# Tuning an antibody Fv against a Hymenobacteraceae acyltransferase

The target was an acyltransferase from Hymenobacteraceae. Its site combined the end of a helix with neighbouring strands and loops, offering a hydrophobic patch, exposed backbone and acidic side chains.

Target sequence: MKIIEPATTEQFEQYYRLRYQALREPWGQPEGSERLDDDASAIHAMLMNDAGEAVGVCRLHLNTLQEGQLRLMGIRKDQQGKQLGNKLIRYLEERARALGAERMTLEARDYAVNFYRRNGYEVVEKTYLLFGSIQHYRMAKQL

Starting Fv: VH: QVQLQESGPGLVKPSQTLSLTCSFSGFSSPDRNAIWGWIRQPSGKGLEWLAYIFNEEFKYYNPSLKSRLTISKDTSKNQVSLKITSVTAADTAVYFCARREGRKLAYWGQGTLVTVSS VL: DIQMTQSTSSLSASVGDRVTITCRASQRINDRLAWYQQKPGKAVKLLIYYASNLQSGVPSRFSGSGSGTDYTLTISSLQQEDFATYFCQQFSDSSVTFGQGTKLEIK

The two are predicted to dock like this:
């Protein structure tokens, strides 16, 4: 398996399709809801299997010169439970370190909190509900 | 080999806009990991940081000057630019561009002198 | 905003001397400090980062130490090419600031 930063139209189509399927479609959200206004400022990572199919996505952006933020982690349903999200986290943490970040933060969905704990993140506070139903928690890690 | 080269007007009249360009080449580490900055030094004085840029959506300005500063980056041309509006004699300085890697200003240009005079 | 003070504006020393240049931050900066060398007409050169880490290609006679608010650059045996102005810089937060500089003159 290989991580790339999407660059071509076709790579971004795979990237966004997986983001939609993992993070929007199960909650009945329309096509296009997977795109964020600030995606142009972010570093996007896509985990590819040996067949060239996207199996995981995540993005990184800087909140400050010292703090990175992970958002929109999605793993293809048939690939969950195989520790593939760990690979995306490690990749983007190294990218954040290369940019000079000293800490990482994220907004974890309630069902993902334990996954991020296993990757060294700790809950800082309860934050917001997405789609009126998905509780989020801010989590943080020193890099 | 690594090169950073500042280019500027040399002389600018008061109240005008000062425009600077930094051209860069020869870096082994990819630009996507770099933050670019501008620093200035008035004659016989210390260094003053002006601005940093990662990309067009992530920029950070010296708060005391930010109303007059605009930083931009053109990756296709390997250039970073700075504009300072409404210049006065206090803006006379040597202007340096620099490449930040991680937390360190690892590479600096040789500087270009800009004089603000009538 | 974090102010950096280099209390000595210039000092003179002979080749072979041990030289110490100090820098004080107005608040704790947790080793987020760099040292630079500046010679007239030349690009500024990074010497030390994170208070004590030697930049690649910098001679081992340069070292950095200190913690909290008080930091020191040491040149263990001064060489002719070390005639320059030395600046400290904090990078503890987004308000990057430099010390005023210490000019080292070789007798």

All structures and binding effects described here came from computation, with no experimental measurement. Residues are numbered sequentially along each chain, and those without a heavy-chain or light-chain label belong to the target.

## The hydrophobic patch and the Arg95 side

The first variant put leucine in place of heavy-chain Phe58, a CDR-H2 residue that lay against Leu62, Thr64 and Leu65. It was predicted to bind better and became the working design. Leucine still touched Leu62 and Thr64, while heavy-chain Ile35 reached Leu99 and heavy-chain Phe54 reached Leu62. Heavy-chain Arg32 lost its salt bridge to Glu5 but also escaped the like charge of Arg95. The smaller side chain may have let the loops settle more comfortably.

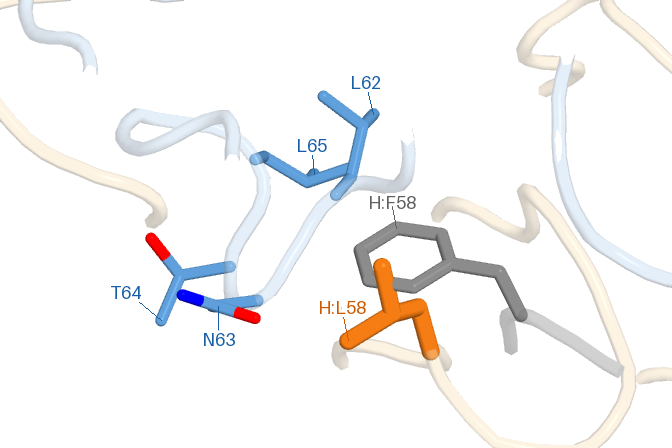
Leucine in place of heavy-chain Phe58, with the old side chain gray, the new one orange, and target Leu62, Asn63, Thr64 and Leu65 blue. Here and below, any dashes link polar atoms that lie close in one sampled model; some don't hold up in repeat predictions, and the text doesn't count them.

Next came isoleucine in place of heavy-chain Pro30, which had no lasting target contact in CDR-H1. This was expected to enhance affinity and was kept. Isoleucine rested against Glu5, and its backbone hydrogen-bonded to Arg95, possibly because removing the proline ring freed the loop to adjust.

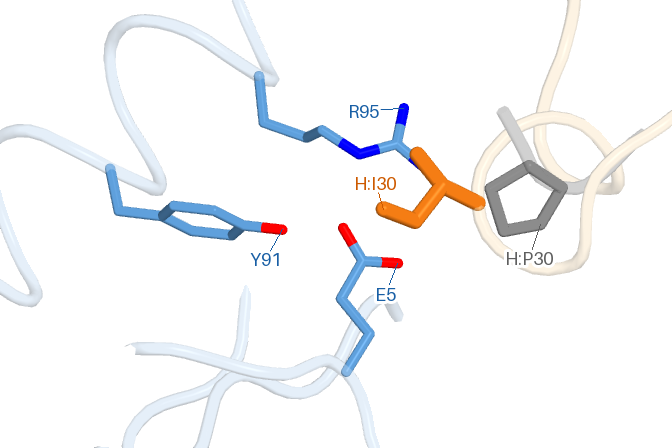
Isoleucine in place of heavy-chain Pro30 near Glu5, Tyr91 and Arg95, with the old binder laid onto the new pose.

## The helix end and the Glu102 and Gln66 loops

Heavy-chain Arg100, in CDR-H3, hydrogen-bonded to the backbone of Leu99. With leucine in its place, the variant was predicted to bind worse. Leucine found no stable partner, and the salt bridge from heavy-chain Arg103 to Glu102 disappeared too. The arginine's hydrogen bond probably helped position the whole loop.

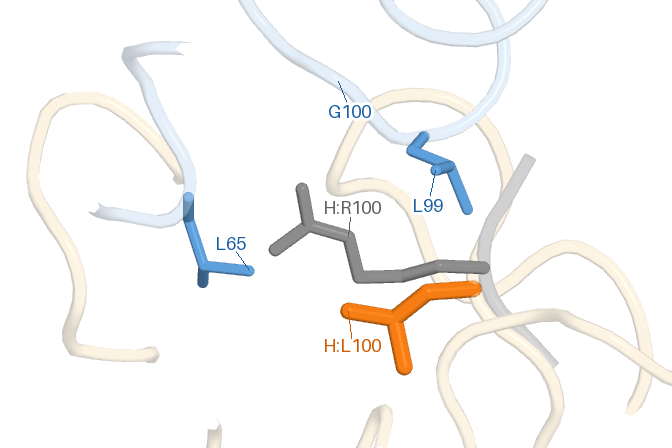
Leucine in place of heavy-chain Arg100, with Leu65, Leu99 and Gly100.

Histidine was tried in place of light-chain Tyr50, which only grazed Glu102. The substitution was expected to reduce affinity sharply. Histidine did not engage the target, and two heavy-chain residues let go: Arg100 of the target's Leu99 backbone, and Arg103 of its Gly100. That suggested the tyrosine served mainly to support CDR-H3.

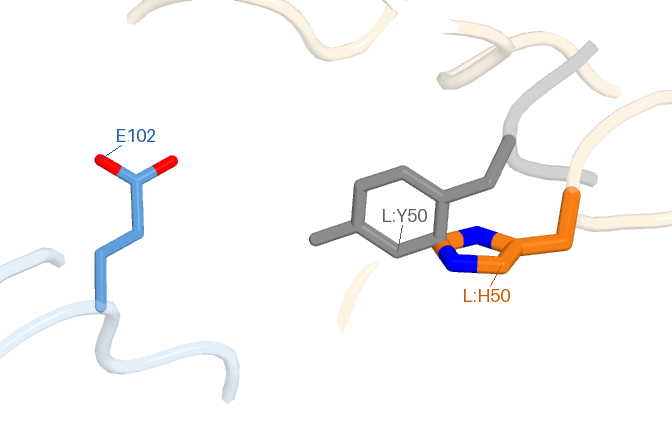
Histidine in place of light-chain Tyr50, with Glu102.

One variant combined arginine in place of heavy-chain Tyr60, tyrosine in place of heavy-chain Arg103 and tyrosine in place of light-chain Asp93. The old tyrosine touched Leu65, the old arginine lay against Gly100 and paired with Glu102, and the aspartate had no persistent contact. Predicted binding was far worse. The complex could not be modelled reliably, so the loss of the salt bridge was only one possible cause.

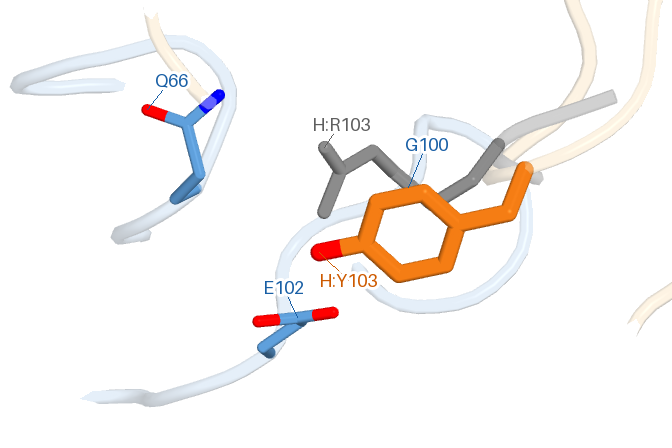
Tyrosine in place of heavy-chain Arg103 near Gln66, Gly100 and Glu102, with the variant laid onto the earlier design's pose.

Tyrosine in place of light-chain Asp93, the CDR-L3 residue without a regular partner, was then tested alone. It too was predicted to bind far worse. The tyrosine made no lasting contact either, and the contacts did not explain the drop.

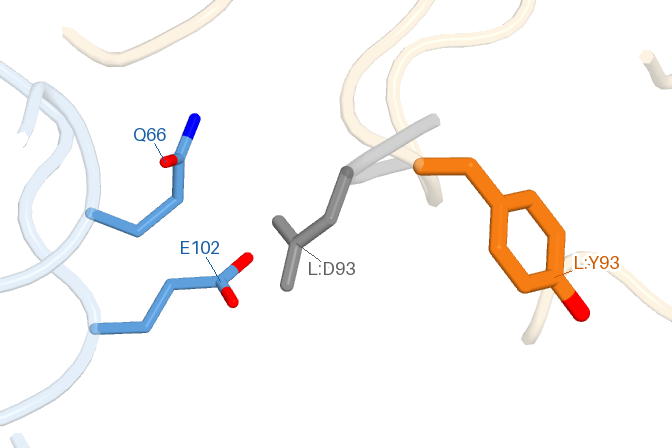
Tyrosine in place of light-chain Asp93, with Gln66 and Glu102.

Heavy-chain Gly102 formed a backbone-to-backbone hydrogen bond with Ala98. Serine in its place was expected to reduce affinity greatly. Yet that bond survived, serine added another to the Arg97 backbone, and heavy-chain Arg103 gained packing against Glu102. Perhaps the loop needed a backbone shape that glycine adopts most easily. None of the substitutions in this region was carried forward.

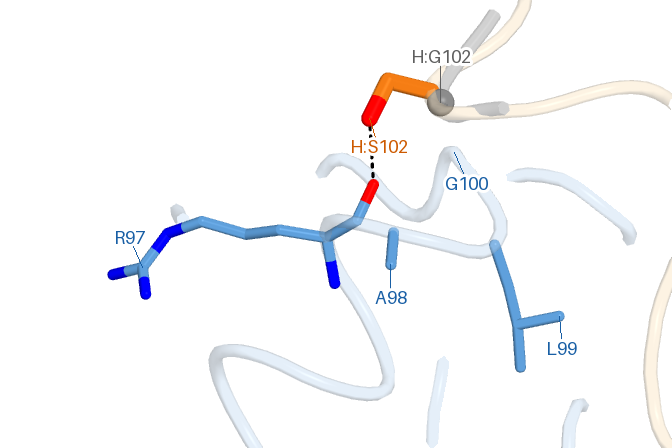
Serine in place of heavy-chain Gly102, with Arg97, Ala98, Leu99 and Gly100.

## The strands and their polar surroundings

Three heavy-chain substitutions came together: lysine in place of Asn33, leucine in place of Phe54 and valine in place of Tyr60. On the target, the asparagine had touched Ile43, the phenylalanine Leu62 and Leu99, and the tyrosine Leu65. The variant was predicted to bind better and became the working design.

Lysine brushed Glu5, Ala42, Ile43, Arg95 and Leu99, leucine held Leu62, and valine held Leu65. Heavy-chain Ile30 now leaned on Arg95, and heavy-chain Asn55 and Glu57 on the target's Ser41. Trimming the aromatic rings may have allowed a closer fit, though no single substitution could be credited.

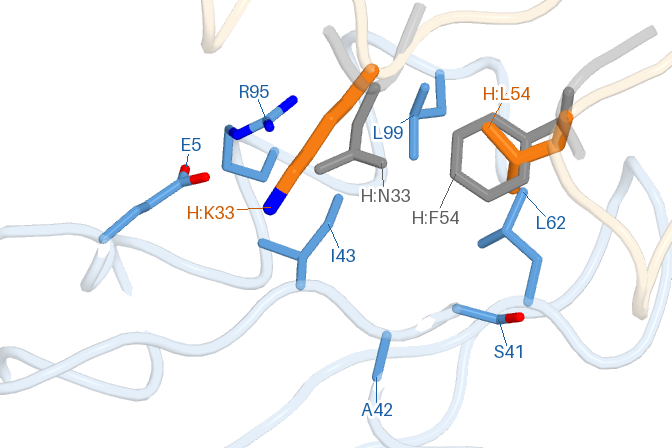
Leucine in place of heavy-chain Phe54 and lysine in place of heavy-chain Asn33, with Glu5, Ile43, Leu62, Arg95 and Leu99.

The next variant had aspartate in place of heavy-chain Lys33, alanine in place of heavy-chain Gly102 and valine in place of light-chain Tyr50. The old residues had, respectively, skimmed the surface around Glu5, bonded to Ala98 and grazed Glu102. This set was expected to reduce affinity substantially. Aspartate put a negative charge beside Glu5, alanine kept the Ala98 bond, and valine was out of contact. CDR-H3 lost the same contacts as with histidine at light-chain position 50, so both repulsion and weakened loop support were plausible.

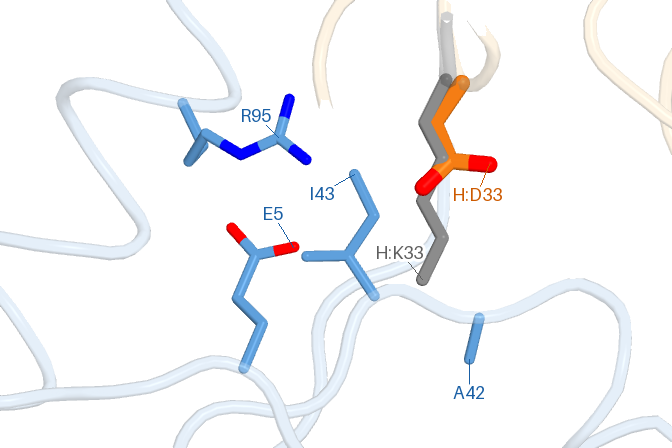
Aspartate in place of heavy-chain Lys33, with Glu5, Ala42, Ile43 and Arg95.

Another carried leucine in place of heavy-chain Glu57, leucine in place of heavy-chain Gly102 and glycine in place of light-chain Ser94. The glutamate had rested on Asp38 and Ser41, the old glycine had bonded to Ala98, and the serine had lightly met Leu65 and Gln66. The combination was predicted to bind worse. Those contacts persisted, and heavy-chain Leu102 added packing against Ala98 and a backbone bond to Gly100. However, heavy-chain Arg100 traded its Leu99 hydrogen bond for contact with Leu65, which may have outweighed the gains.

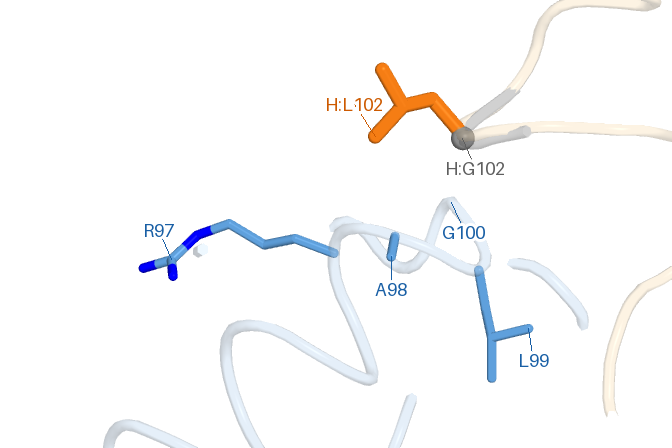
Leucine in place of heavy-chain Gly102, with Arg97, Ala98, Leu99 and Gly100.

Glutamate in place of heavy-chain Arg103 changed the residue that lay against Gly100 and formed a salt bridge with Glu102. A large reduction in affinity was expected. No dependable pose emerged, but replacing an attractive charge pair with two acids was a likely cause.

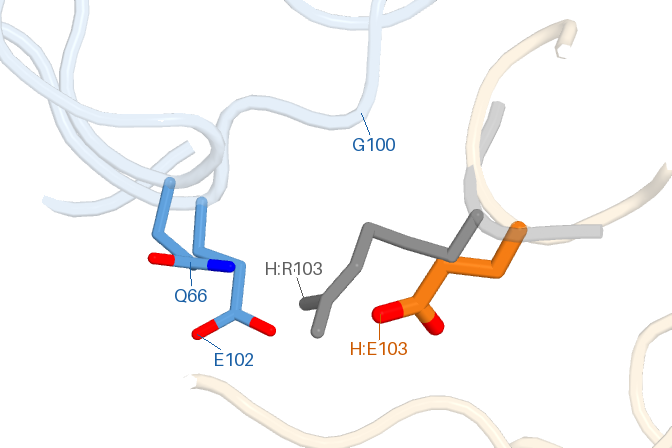
Glutamate in place of heavy-chain Arg103, with Gln66, Gly100 and Glu102.

Asparagine in place of heavy-chain Leu54 was combined with glutamine in place of heavy-chain Glu57 and asparagine in place of light-chain Arg32. The leucine had touched Leu62, the glutamate had met Asp38 and Ser41, and the arginine had paired with Glu102. This variant was predicted to bind much worse, again leaving the working design unchanged. Its placement was uncertain, and losing either the hydrophobic contact or the salt bridge could have contributed.

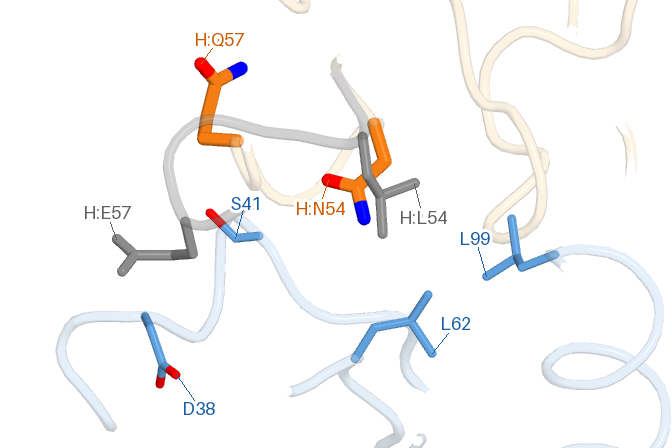
Asparagine in place of heavy-chain Leu54 and glutamine in place of heavy-chain Glu57 near Asp38, Ser41, Leu62 and Leu99, with the variant laid onto the earlier design's pose.

## The N-terminal stretch and the nearby helix

Tyrosine went in place of heavy-chain Ser29, which had no consistent contact with the target. The substitution was expected to enhance affinity and joined the working design. Tyrosine lay along Glu5, Pro6 and Ala7 and hydrogen-bonded to the Pro6 backbone, apparently reaching surface that serine was too short to use.

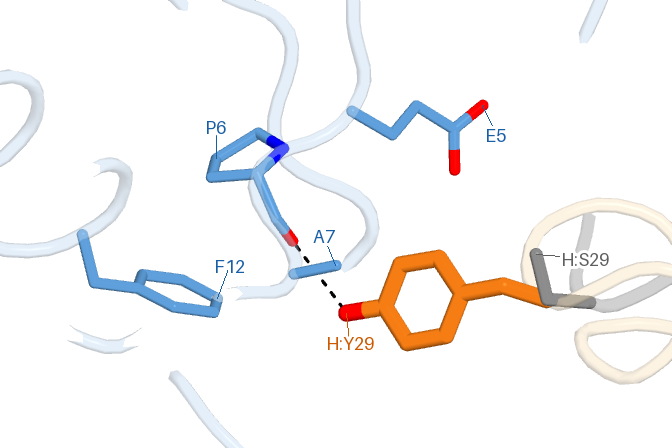
Tyrosine in place of heavy-chain Ser29, with Glu5, Pro6, Ala7 and Phe12.

With histidine in place of heavy-chain Arg100, which still bonded to the Leu99 backbone, the Fv was predicted to bind far worse. Like leucine earlier, histidine made no stable contact, probably lacking arginine's reach. Heavy-chain Tyr29 also lost hold of Pro6, and heavy-chain Lys33 exchanged the salt bridge it had by then formed with Glu5 for a bond to the Ala42 backbone.

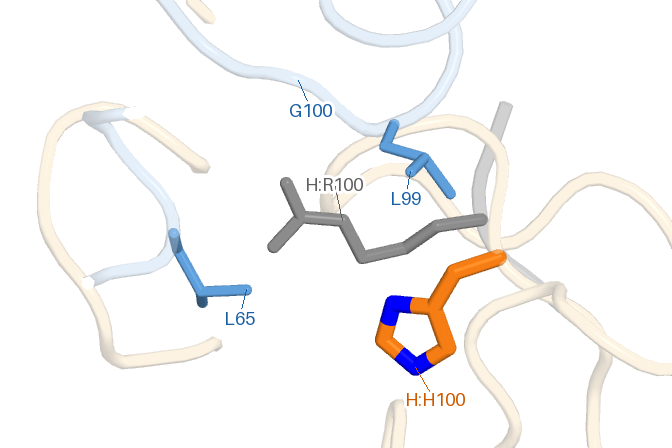
Histidine in place of heavy-chain Arg100, with Leu65, Leu99 and Gly100.

Tryptophan was tried in place of heavy-chain Ile30, which touched Glu5 and Arg95 and bonded to the latter through its backbone. This was expected to reduce affinity. Tryptophan retained only Glu5, while heavy-chain Tyr29 lost Pro6 and heavy-chain Lys33 lost its salt bridge. The bulky ring may have displaced CDR-H1.

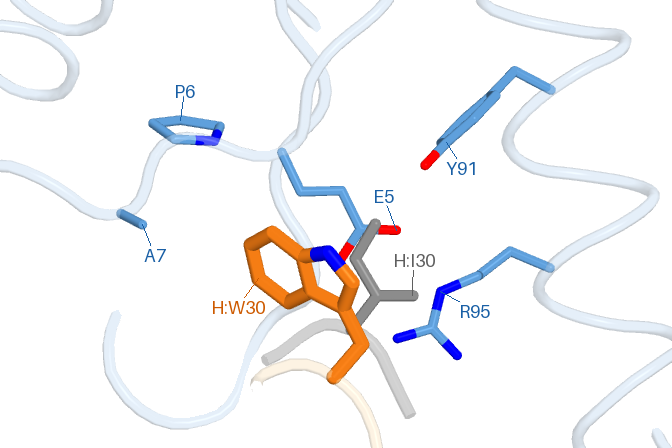
Tryptophan in place of heavy-chain Ile30, with Glu5, Pro6, Ala7, Tyr91 and Arg95.

## The whole interface

The best design was the working design carrying heavy-chain Tyr29, Ile30, Lys33, Leu54, Leu58 and Val60, with the light chain unchanged. It was predicted to bind far better than the start, and its interface was modelled with confidence.

Final Fv: VH: QVQLQESGPGLVKPSQTLSLTCSFSGFSYIDRKAIWGWIRQPSGKGLEWLAYILNEELKVYNPSLKSRLTISKDTSKNQVSLKITSVTAADTAVYFCARREGRKLAYWGQGTLVTVSS VL: DIQMTQSTSSLSASVGDRVTITCRASQRINDRLAWYQQKPGKAVKLLIYYASNLQSGVPSRFSGSGSGTDYTLTISSLQQEDFATYFCQQFSDSSVTFGQGTKLEIK

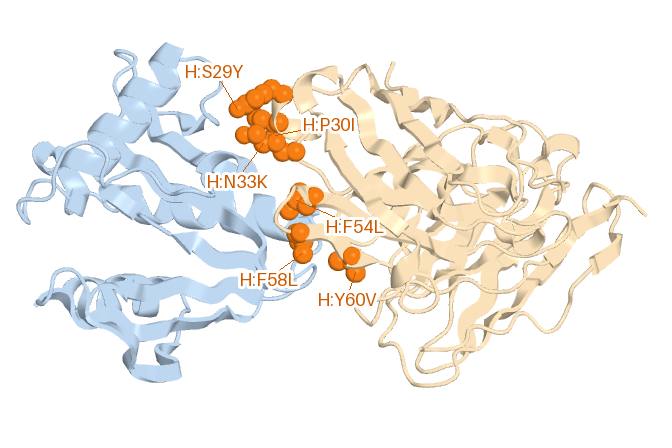
The final complex, with the target pale blue, the binder pale orange and the side chains that differ from the start as orange spheres.

Over the target's Leu62, Leu65 and Leu99, the predictions favored aliphatic side chains: leucine at heavy-chain 58, plus leucine at 54 and valine at 60, which were introduced only as part of a group. Around Glu5 and Arg95, they favored a long, hydrogen-bonding aromatic at heavy-chain 29, isoleucine over proline or tryptophan at 30 and, less certainly, lysine at 33.

At the helix end, they favored keeping heavy-chain Arg100 and Gly102 to bond with the target's backbone. Heavy-chain Arg103 and light-chain Arg32 supplied positive charge for Glu102, and light-chain Tyr50 and Asp93 were best left alone despite little direct contact. The predictions argued against acids facing Glu102 or, tentatively, Glu5, against shorter residues at heavy-chain 100, and against a side chain at heavy-chain 102, even one that added contacts.